# Fitting a helical minibinder to an ArsR-type domain

The surface this binder covers is built mostly from helices, with a few loop residues alongside. It mixes oily side chains, including leucines, isoleucines, methionine and phenylalanine, with the charged groups of lysine, arginine and glutamate. It belongs to our target, a bacterial HTH arsR-type domain-containing protein.

Target sequence: MHVRTIQTLEIIMKGAANKKRIAIISLLSRQNDLDVELIAEKLNISYPSAAAHLQKMHAADIVSKEDDGYFVLHRLTTRGKQLNSLFRRLC

Starting minibinder, 67 residues long: SNQDDRDRKELMRKIRRAIKQLKKEIKGLKEKRAREGATPALEAEIKMAEFELLVFQVALAGLIAQQ

The predicted pose of the binder on its target:
Amino acid sequence: MHVRTIQTLEIIMKGAANKKRIAIISLLSRQNDLDVELIAEKLNISYPSAAAHLQKMHAADIVSKEDDGYFVLHRLTTRGKQLNSLFRRLC
Amino acid sequence: SNQDDRDRKELMRKIRRAIKQLKKEIKGLKEKRAREGATPALEAEIKMAEFELLVFQVALAGLIAQQ
Repeated sequence: MHVRTIQTLEIIMKGAANKKRIAIISLLSRQNDLDVELIAEKLNISYPSAAAHLQKMHAADIVSKEDDGYFVLHRLTTRGKQLNSLFRRLC
Repeated sequence: SNQDDRDRKELMRKIRRAIKQLKKEIKGLKEKRAREGATPALEAEIKMAEFELLVFQVALAGLIAQQ
């Protein structure tokens, strides 16, 4: 087993190791291109909480952002999609 | 603690189940590739399932080492 694979797994799991972040991953797997306000509303969490989670998930390359001029829209990266698939198998 | 041991055993059980399911899926996907030929979509499915299997095998090995 390669040390780089273990390090990659640790980074991925730390970035998603939160019930709210797992919920965000699941939401974005079904609905692309959501801004922070809509994500907060759909998950029934505060705007500051959603924003903080999304920023940390972006830093971990789980979520990408696209600025369309008025809204910052969020979607899963390849890493985010892989995490979603992993989490679904543990259910 | 007893709660930590139960949580670890439950997680290990779920991971073993996922590994078993993934091995079955990968076998089926590879049999499909042999019958019908490779496509980019089928190759991506196989690569994703193989990555997931590796991740769970690494996780299980780590949990076993902690016993």

Two stretches of the target make up the site, one from the start of the chain to Ile22 and the other from Leu86 to Cys91. Nothing here is measured; every structure and every outcome is computed. Each mutant is made from the best design so far and compared with it.

## Glutamate 25 to lysine

What happens to affinity when the binder takes the mutation glutamate 25 to lysine?

Result: Predicted affinity falls.

This reverses a charge on the binder's first helix. Neither the starting design nor the mutant can be placed reliably on the target, so there are no contacts to explain the drop. Glu25 stays.

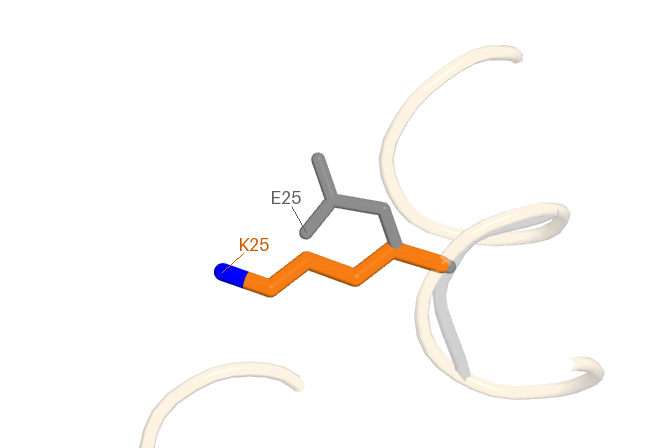
Glutamate 25 to lysine, with the old binder laid onto the new pose, the old side chain gray and the new one orange; target residues are blue in close-ups, but none is near enough here. In every panel, a dashed line is a polar contact in that particular model; some don't hold up in repeat predictions, and the text doesn't count them.

## Arginine 17 to lysine

Does changing arginine 17 to lysine make the binder stick better?

Result: No, predicted binding stays roughly where it is.

The mutation keeps a long, positively charged side chain on the first helix. The binding arrangement is uncertain with either residue, and Arg17 is retained.

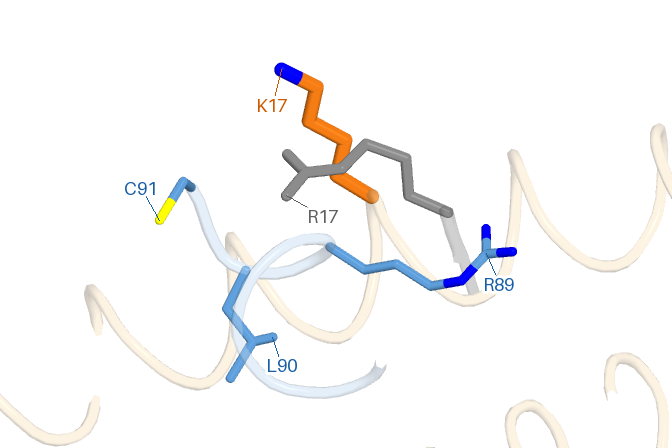
Arginine 17 to lysine, with the target's Arg89, Leu90 and Cys91.

## Phenylalanine 56 to alanine

Is phenylalanine 56 to alanine harmful or helpful to the complex?

Result: Harmful, according to the prediction.

An aromatic ring disappears from the binder's second helix, leaving only a methyl group. The lost hydrophobic surface may matter, although neither version docks clearly enough to show how. Phe56 stays.

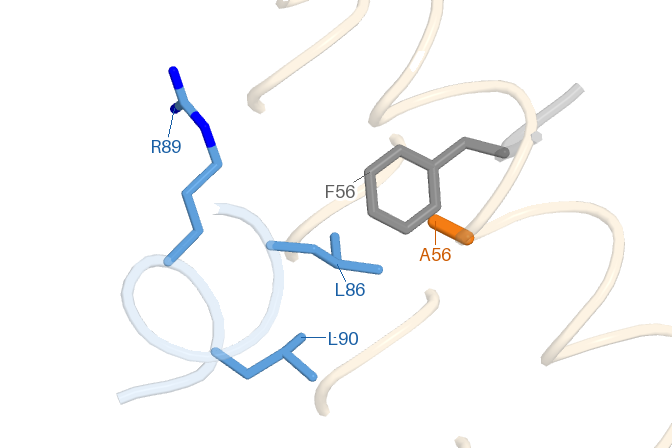
Phenylalanine 56 to alanine, with the target's Leu86, Arg89 and Leu90.

## Glutamate 52 to isoleucine

Should glutamate 52 to isoleucine be avoided?

Result: Yes, predicted binding drops.

On the second helix, a flexible acid gives way to an oily residue that branches next to the backbone. Helices tend to disfavor that shape, which is one possible reason, but there are no dependable contacts to consult. The mutant is set aside.

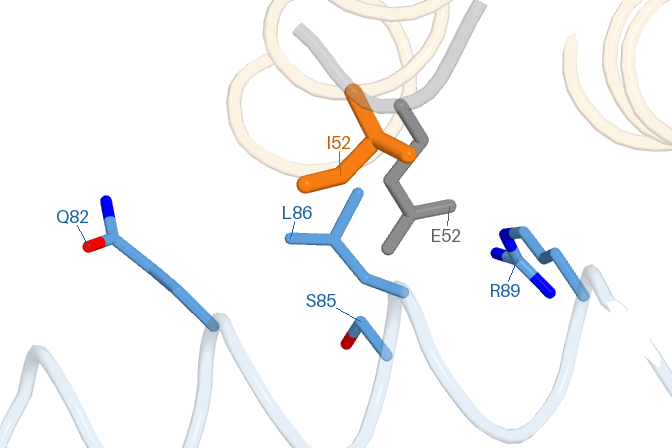
Glutamate 52 to isoleucine, with the target's Gln82, Ser85, Leu86 and Arg89.

## Glutamate 52 to methionine and valine 55 to asparagine

Do glutamate 52 to methionine and valine 55 to asparagine together improve complementarity at the interface?

Result: No, modelled binding worsens.

These positions lie about a turn apart on the second helix, and one becomes hydrophobic as the other becomes polar. With two simultaneous changes and no trustworthy placement before or after, neither can be blamed alone. The starting design remains the best so far.

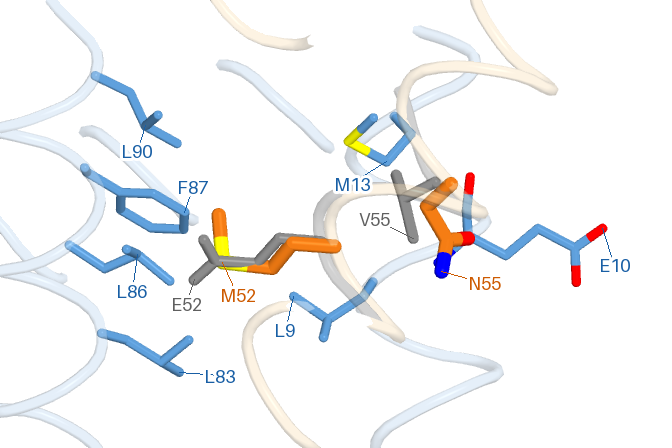
Glutamate 52 to methionine and valine 55 to asparagine, with the old binder laid onto the new pose near target residues including Leu9, Met13, Leu86 and Phe87.

## Phenylalanine 56 to valine

Compared with the best design so far, does the phenylalanine 56 to valine mutant bind better?

Result: No, predicted binding declines.

Valine keeps this second-helix position oily, yet it loses ground as alanine does. That suggests the size or shape of the ring matters, though the docking is too uncertain to confirm it. Phe56 is kept.

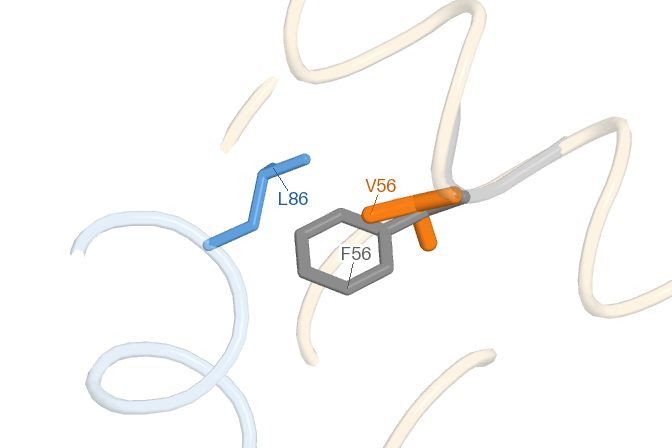
Phenylalanine 56 to valine, with the old binder laid onto the new pose beside the target's Leu86.

## Leucine 22 to isoleucine

What does leucine 22 to isoleucine do to affinity for the target?

Result: Predicted affinity holds about steady.

This first-helix side chain keeps its size and moves its branch point. The binder still has no well-defined position on the target, and Leu22 remains.

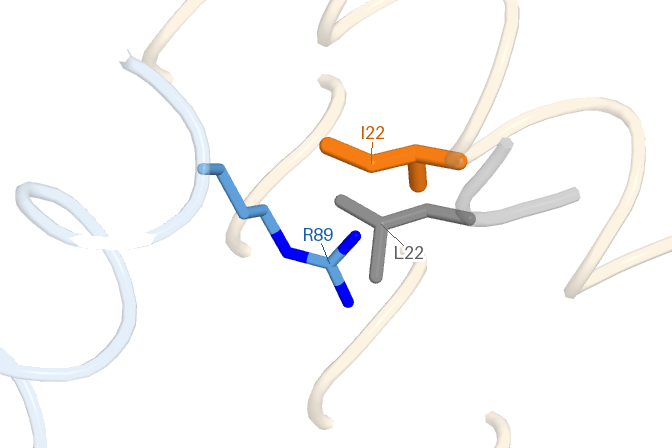
Leucine 22 to isoleucine, with the target's Arg89.

## Valine 55 to alanine

Does valine 55 to alanine help the binder stick to the target?

Result: Yes, it greatly improves predicted binding.

With valine here on the second helix, the binder cannot be placed reliably. With alanine, a defined complex emerges in which Ala55 rests against the target's Leu9. A plausible reading is that the smaller side chain lets the helix approach more closely, and alanine's preference for helices may also help. This mutant becomes the best design so far.

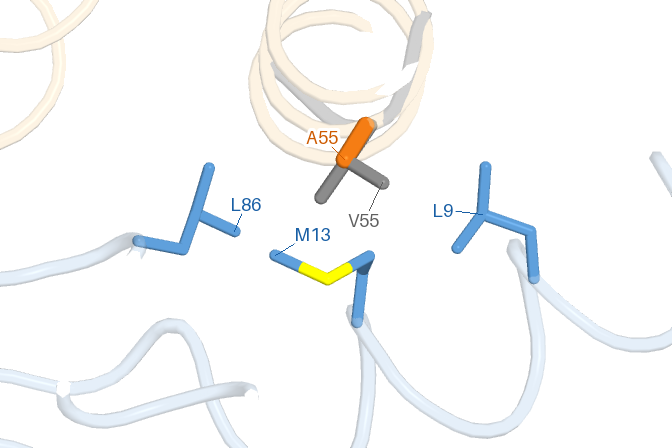
Valine 55 to alanine, with the old binder laid onto the new pose beside the target's Leu9, Met13 and Leu86.

## Phenylalanine 56 to tryptophan

Does phenylalanine 56 to tryptophan help or harm the complex?

Result: It is predicted to be very harmful.

The binder's Phe56 lies against the target's Leu86, Arg89 and Leu90. Tryptophan keeps both leucines and reaches Met13 and Phe87, but loses Arg89. On the binder's first helix, Ala18 now meets the target's Arg89, while Ile15 parts from the target's Leu90. The larger ring seems to disturb how the whole binder sits. Phe56 stays.

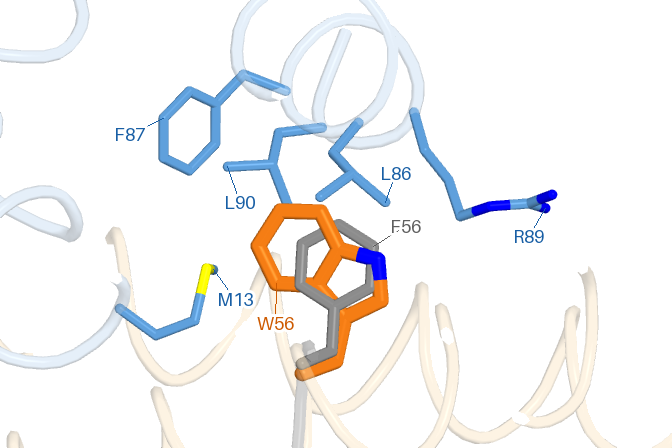
Phenylalanine 56 to tryptophan, with the target's Met13, Leu86, Phe87, Arg89 and Leu90.

## Glutamate 52 to methionine

Is glutamate 52 to methionine, on its own, a mutation to avoid?

Result: No, it boosts predicted binding.

The binder's Glu52 touches the target's Leu86 and Arg89 and forms a salt bridge with the arginine. Methionine keeps both neighbors and gives up the charge pair. Its flexible, nonpolar chain may be a better match for the leucine and for arginine's hydrocarbon stem. Unlike the isoleucine tried earlier it is unbranched, although that mutant also lacks Ala55, which clouds the comparison. Met52 is carried forward.

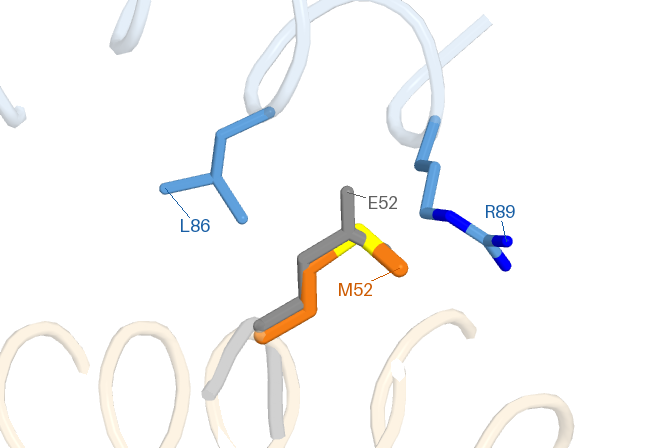
Glutamate 52 to methionine, with the target's Leu86 and Arg89.

## Leucine 54 to phenylalanine

Does leucine 54 to phenylalanine improve the fit at the interface?

Result: No, computed binding worsens.

From the second helix, Leu54 contacts the target's Met1 and Leu9. Phenylalanine keeps both and adds Ile6, so the contacts alone do not explain the loss. The rigid ring may simply be harder to accommodate. Leu54 is retained.

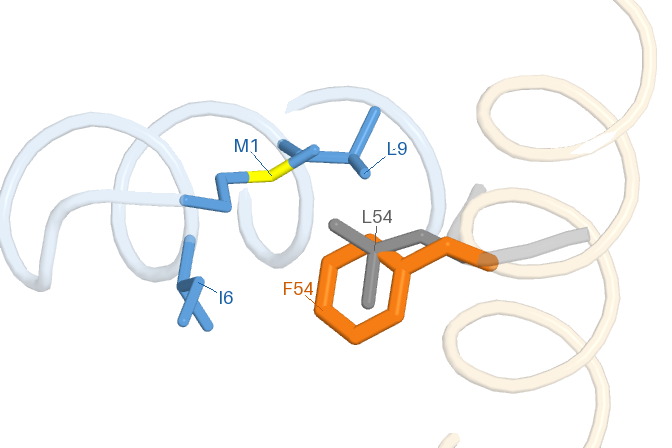
Leucine 54 to phenylalanine, with the target's Met1, Ile6 and Leu9.

## Alanine 59 to methionine

Against the best design so far, does the alanine 59 to methionine version show improved binding?

Result: Yes, predicted binding improves.

Ala59, on the second helix, reaches only the target's Met13. Methionine extends to Ala17 and Phe87 as well, linking both stretches of the site. It probably fills hydrophobic space that alanine leaves empty. Met59 joins the design.

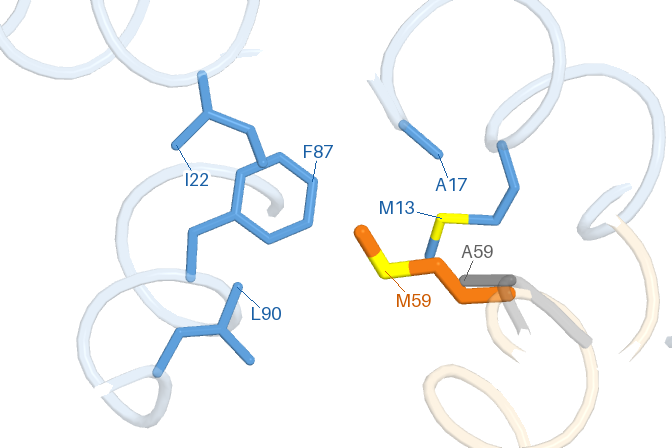
Alanine 59 to methionine, with the target's Met13, Ala17, Ile22, Phe87 and Leu90.

## Arginine 16 to lysine and methionine 52 to glutamine

What happens to affinity when arginine 16 to lysine and methionine 52 to glutamine are introduced together?

Result: Predicted affinity falls.

Position 16, on the first helix, makes no consistent contact with the target in either form. Gln52 keeps methionine's target neighbors, Leu86 and Arg89, and adds a hydrogen bond to the arginine. Elsewhere, the binder's Leu22 and Val58 gain contacts with the target's Arg89 and Met13 respectively, while the binder's Lys14 loses the target's Cys91.

The decline fits the idea that methionine suits position 52 better than a polar residue, but the paired mutation prevents a firm verdict. Neither change is kept.

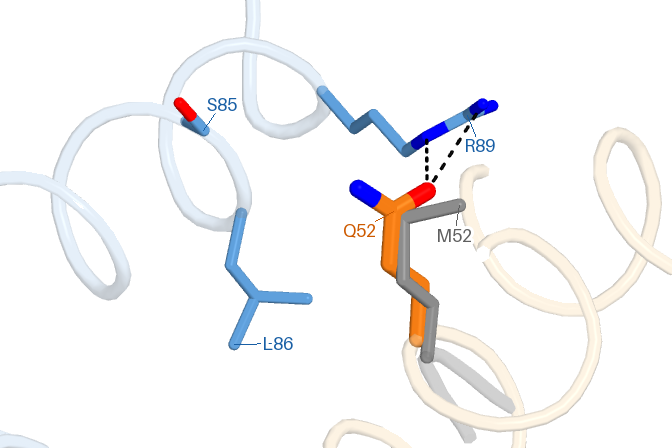
Methionine 52 to glutamine, with the target's Ser85, Leu86 and Arg89.

## Isoleucine 15 to threonine and glycine 62 to valine

Do isoleucine 15 to threonine and glycine 62 to valine make the binder stick better?

Result: Yes, together they improve predicted binding.

On the first helix, residue 15 only grazes the target's Leu90, before and after. On the second, Gly62 has no lasting contact, whereas valine settles against the target's Met13 and Lys14. That added packing offers a possible explanation, but neither mutation is tested alone, so the gain belongs to the pair. Both are carried forward.

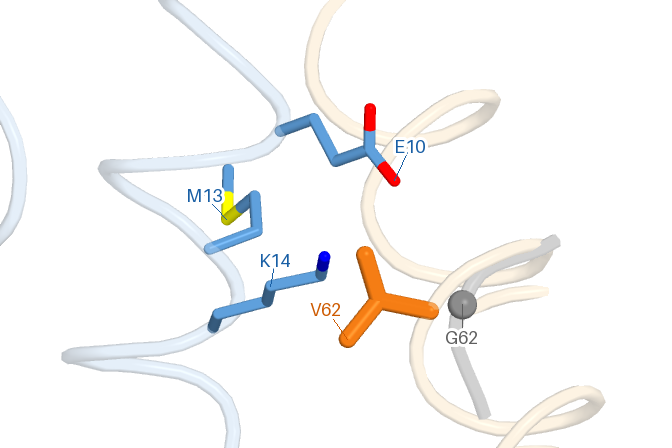
Glycine 62 to valine, with the target's Glu10, Met13 and Lys14.

## Methionine 59 to proline

Is methionine 59 to proline harmful or helpful to the complex?

Result: Severely harmful, in the prediction.

The binder's Met59 nestles against the target's Met13, Ala17 and Phe87. With proline, the binder no longer has a reliable docking position at all. Proline lacks methionine's reach and cannot donate the backbone hydrogen bond a helix needs, so it likely costs both packing and helix shape. Met59 stays.

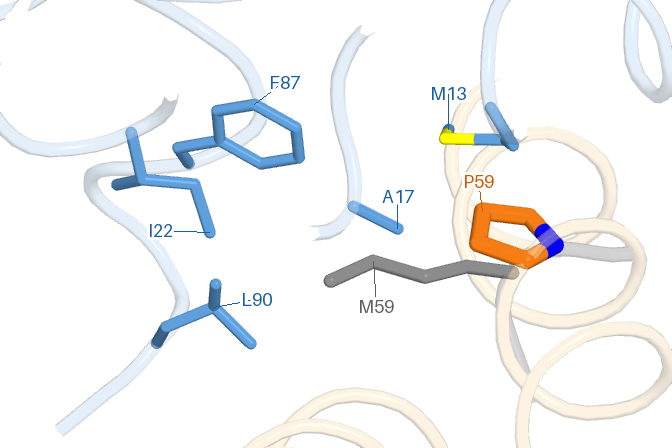
Methionine 59 to proline, with the mutant laid onto the earlier design's pose beside the target's Met13, Ala17, Ile22, Phe87 and Leu90.

## Threonine 15 to leucine and leucine 54 to tyrosine

Should the combination of threonine 15 to leucine and leucine 54 to tyrosine be avoided?

Result: Yes, binding is expected to drop.

Leu15 turns threonine's glancing touch on the target's Leu90 into fuller contact. Leu54, which in the current design meets the target's His2, Ile6 and Leu9, gives way to a tyrosine that meets Met1 and Leu9. The binder's Met59 gains the target's Leu90, but its Phe51 and Ala55 both lose the target's Leu9.

As with phenylalanine, an aromatic ring at 54 may fit poorly near Leu9, although the change at 15 could also contribute. Neither mutation is kept.

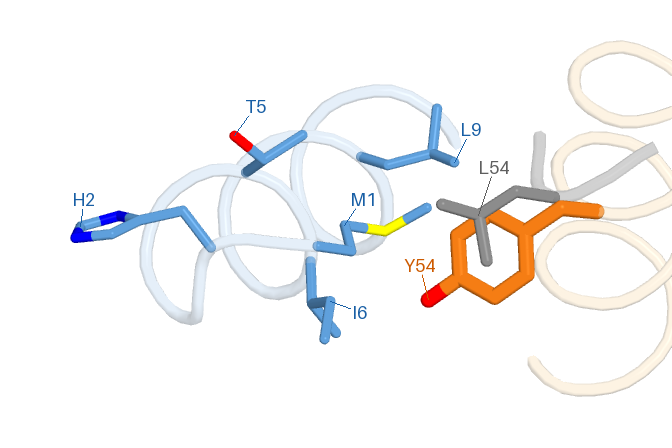
Leucine 54 to tyrosine, with the target's Met1, His2, Thr5, Ile6 and Leu9.

## The final design

The best design overall combines isoleucine 15 to threonine, glutamate 52 to methionine, valine 55 to alanine, alanine 59 to methionine and glycine 62 to valine. It is predicted to bind far better than the starting design, and its interface is modelled with confidence.

Final sequence: SNQDDRDRKELMRKTRRAIKQLKKEIKGLKEKRAREGATPALEAEIKMAEFMLLAFQVMLAVLIAQQ

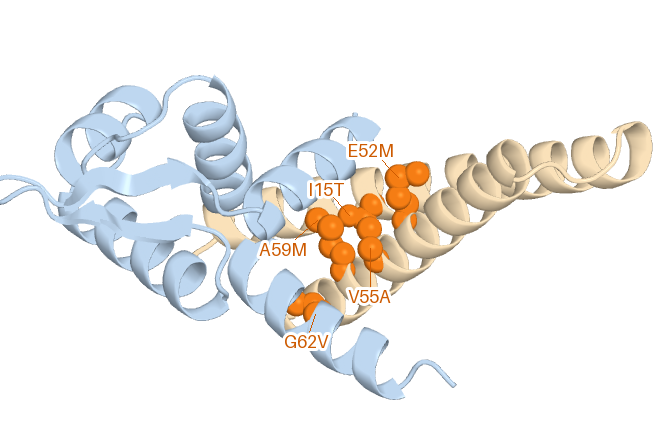
The whole final complex, with the target pale blue, the binder pale orange and the side chains that differ from the start as orange spheres.

## What this target wants from a binder

The predictions favor a hydrophobic face on the binder's second helix. Phe51, Leu54, Ala55 and Val58 gather around the target's Leu9. Met52 and Phe56 cover the target's Leu86 and Arg89, while Met59, Val62 and Leu63 extend the face over its Met13 and Ala17.

The first helix adds packing through Leu11 and Lys14, along with polar contacts. Its Asp7 and Glu25 form salt bridges with the target's Lys19 and Arg89 respectively, and its Arg17 hydrogen-bonds to the backbone of the target's Cys91. In hindsight, the pairing with Arg89 may explain why lysine fares worse at 25.

Size matters position by position. The predictions favor a small alanine at 55, flexible methionines at 52 and 59, leucine at 54 and phenylalanine at 56, with valine at 62 supported only alongside threonine at 15. They argue against aromatic rings at 54, shrinking or enlarging Phe56, reversing the charge at 25 and putting proline at 59. An extra contact is no guarantee of stronger predicted binding, especially when neighboring residues lose theirs.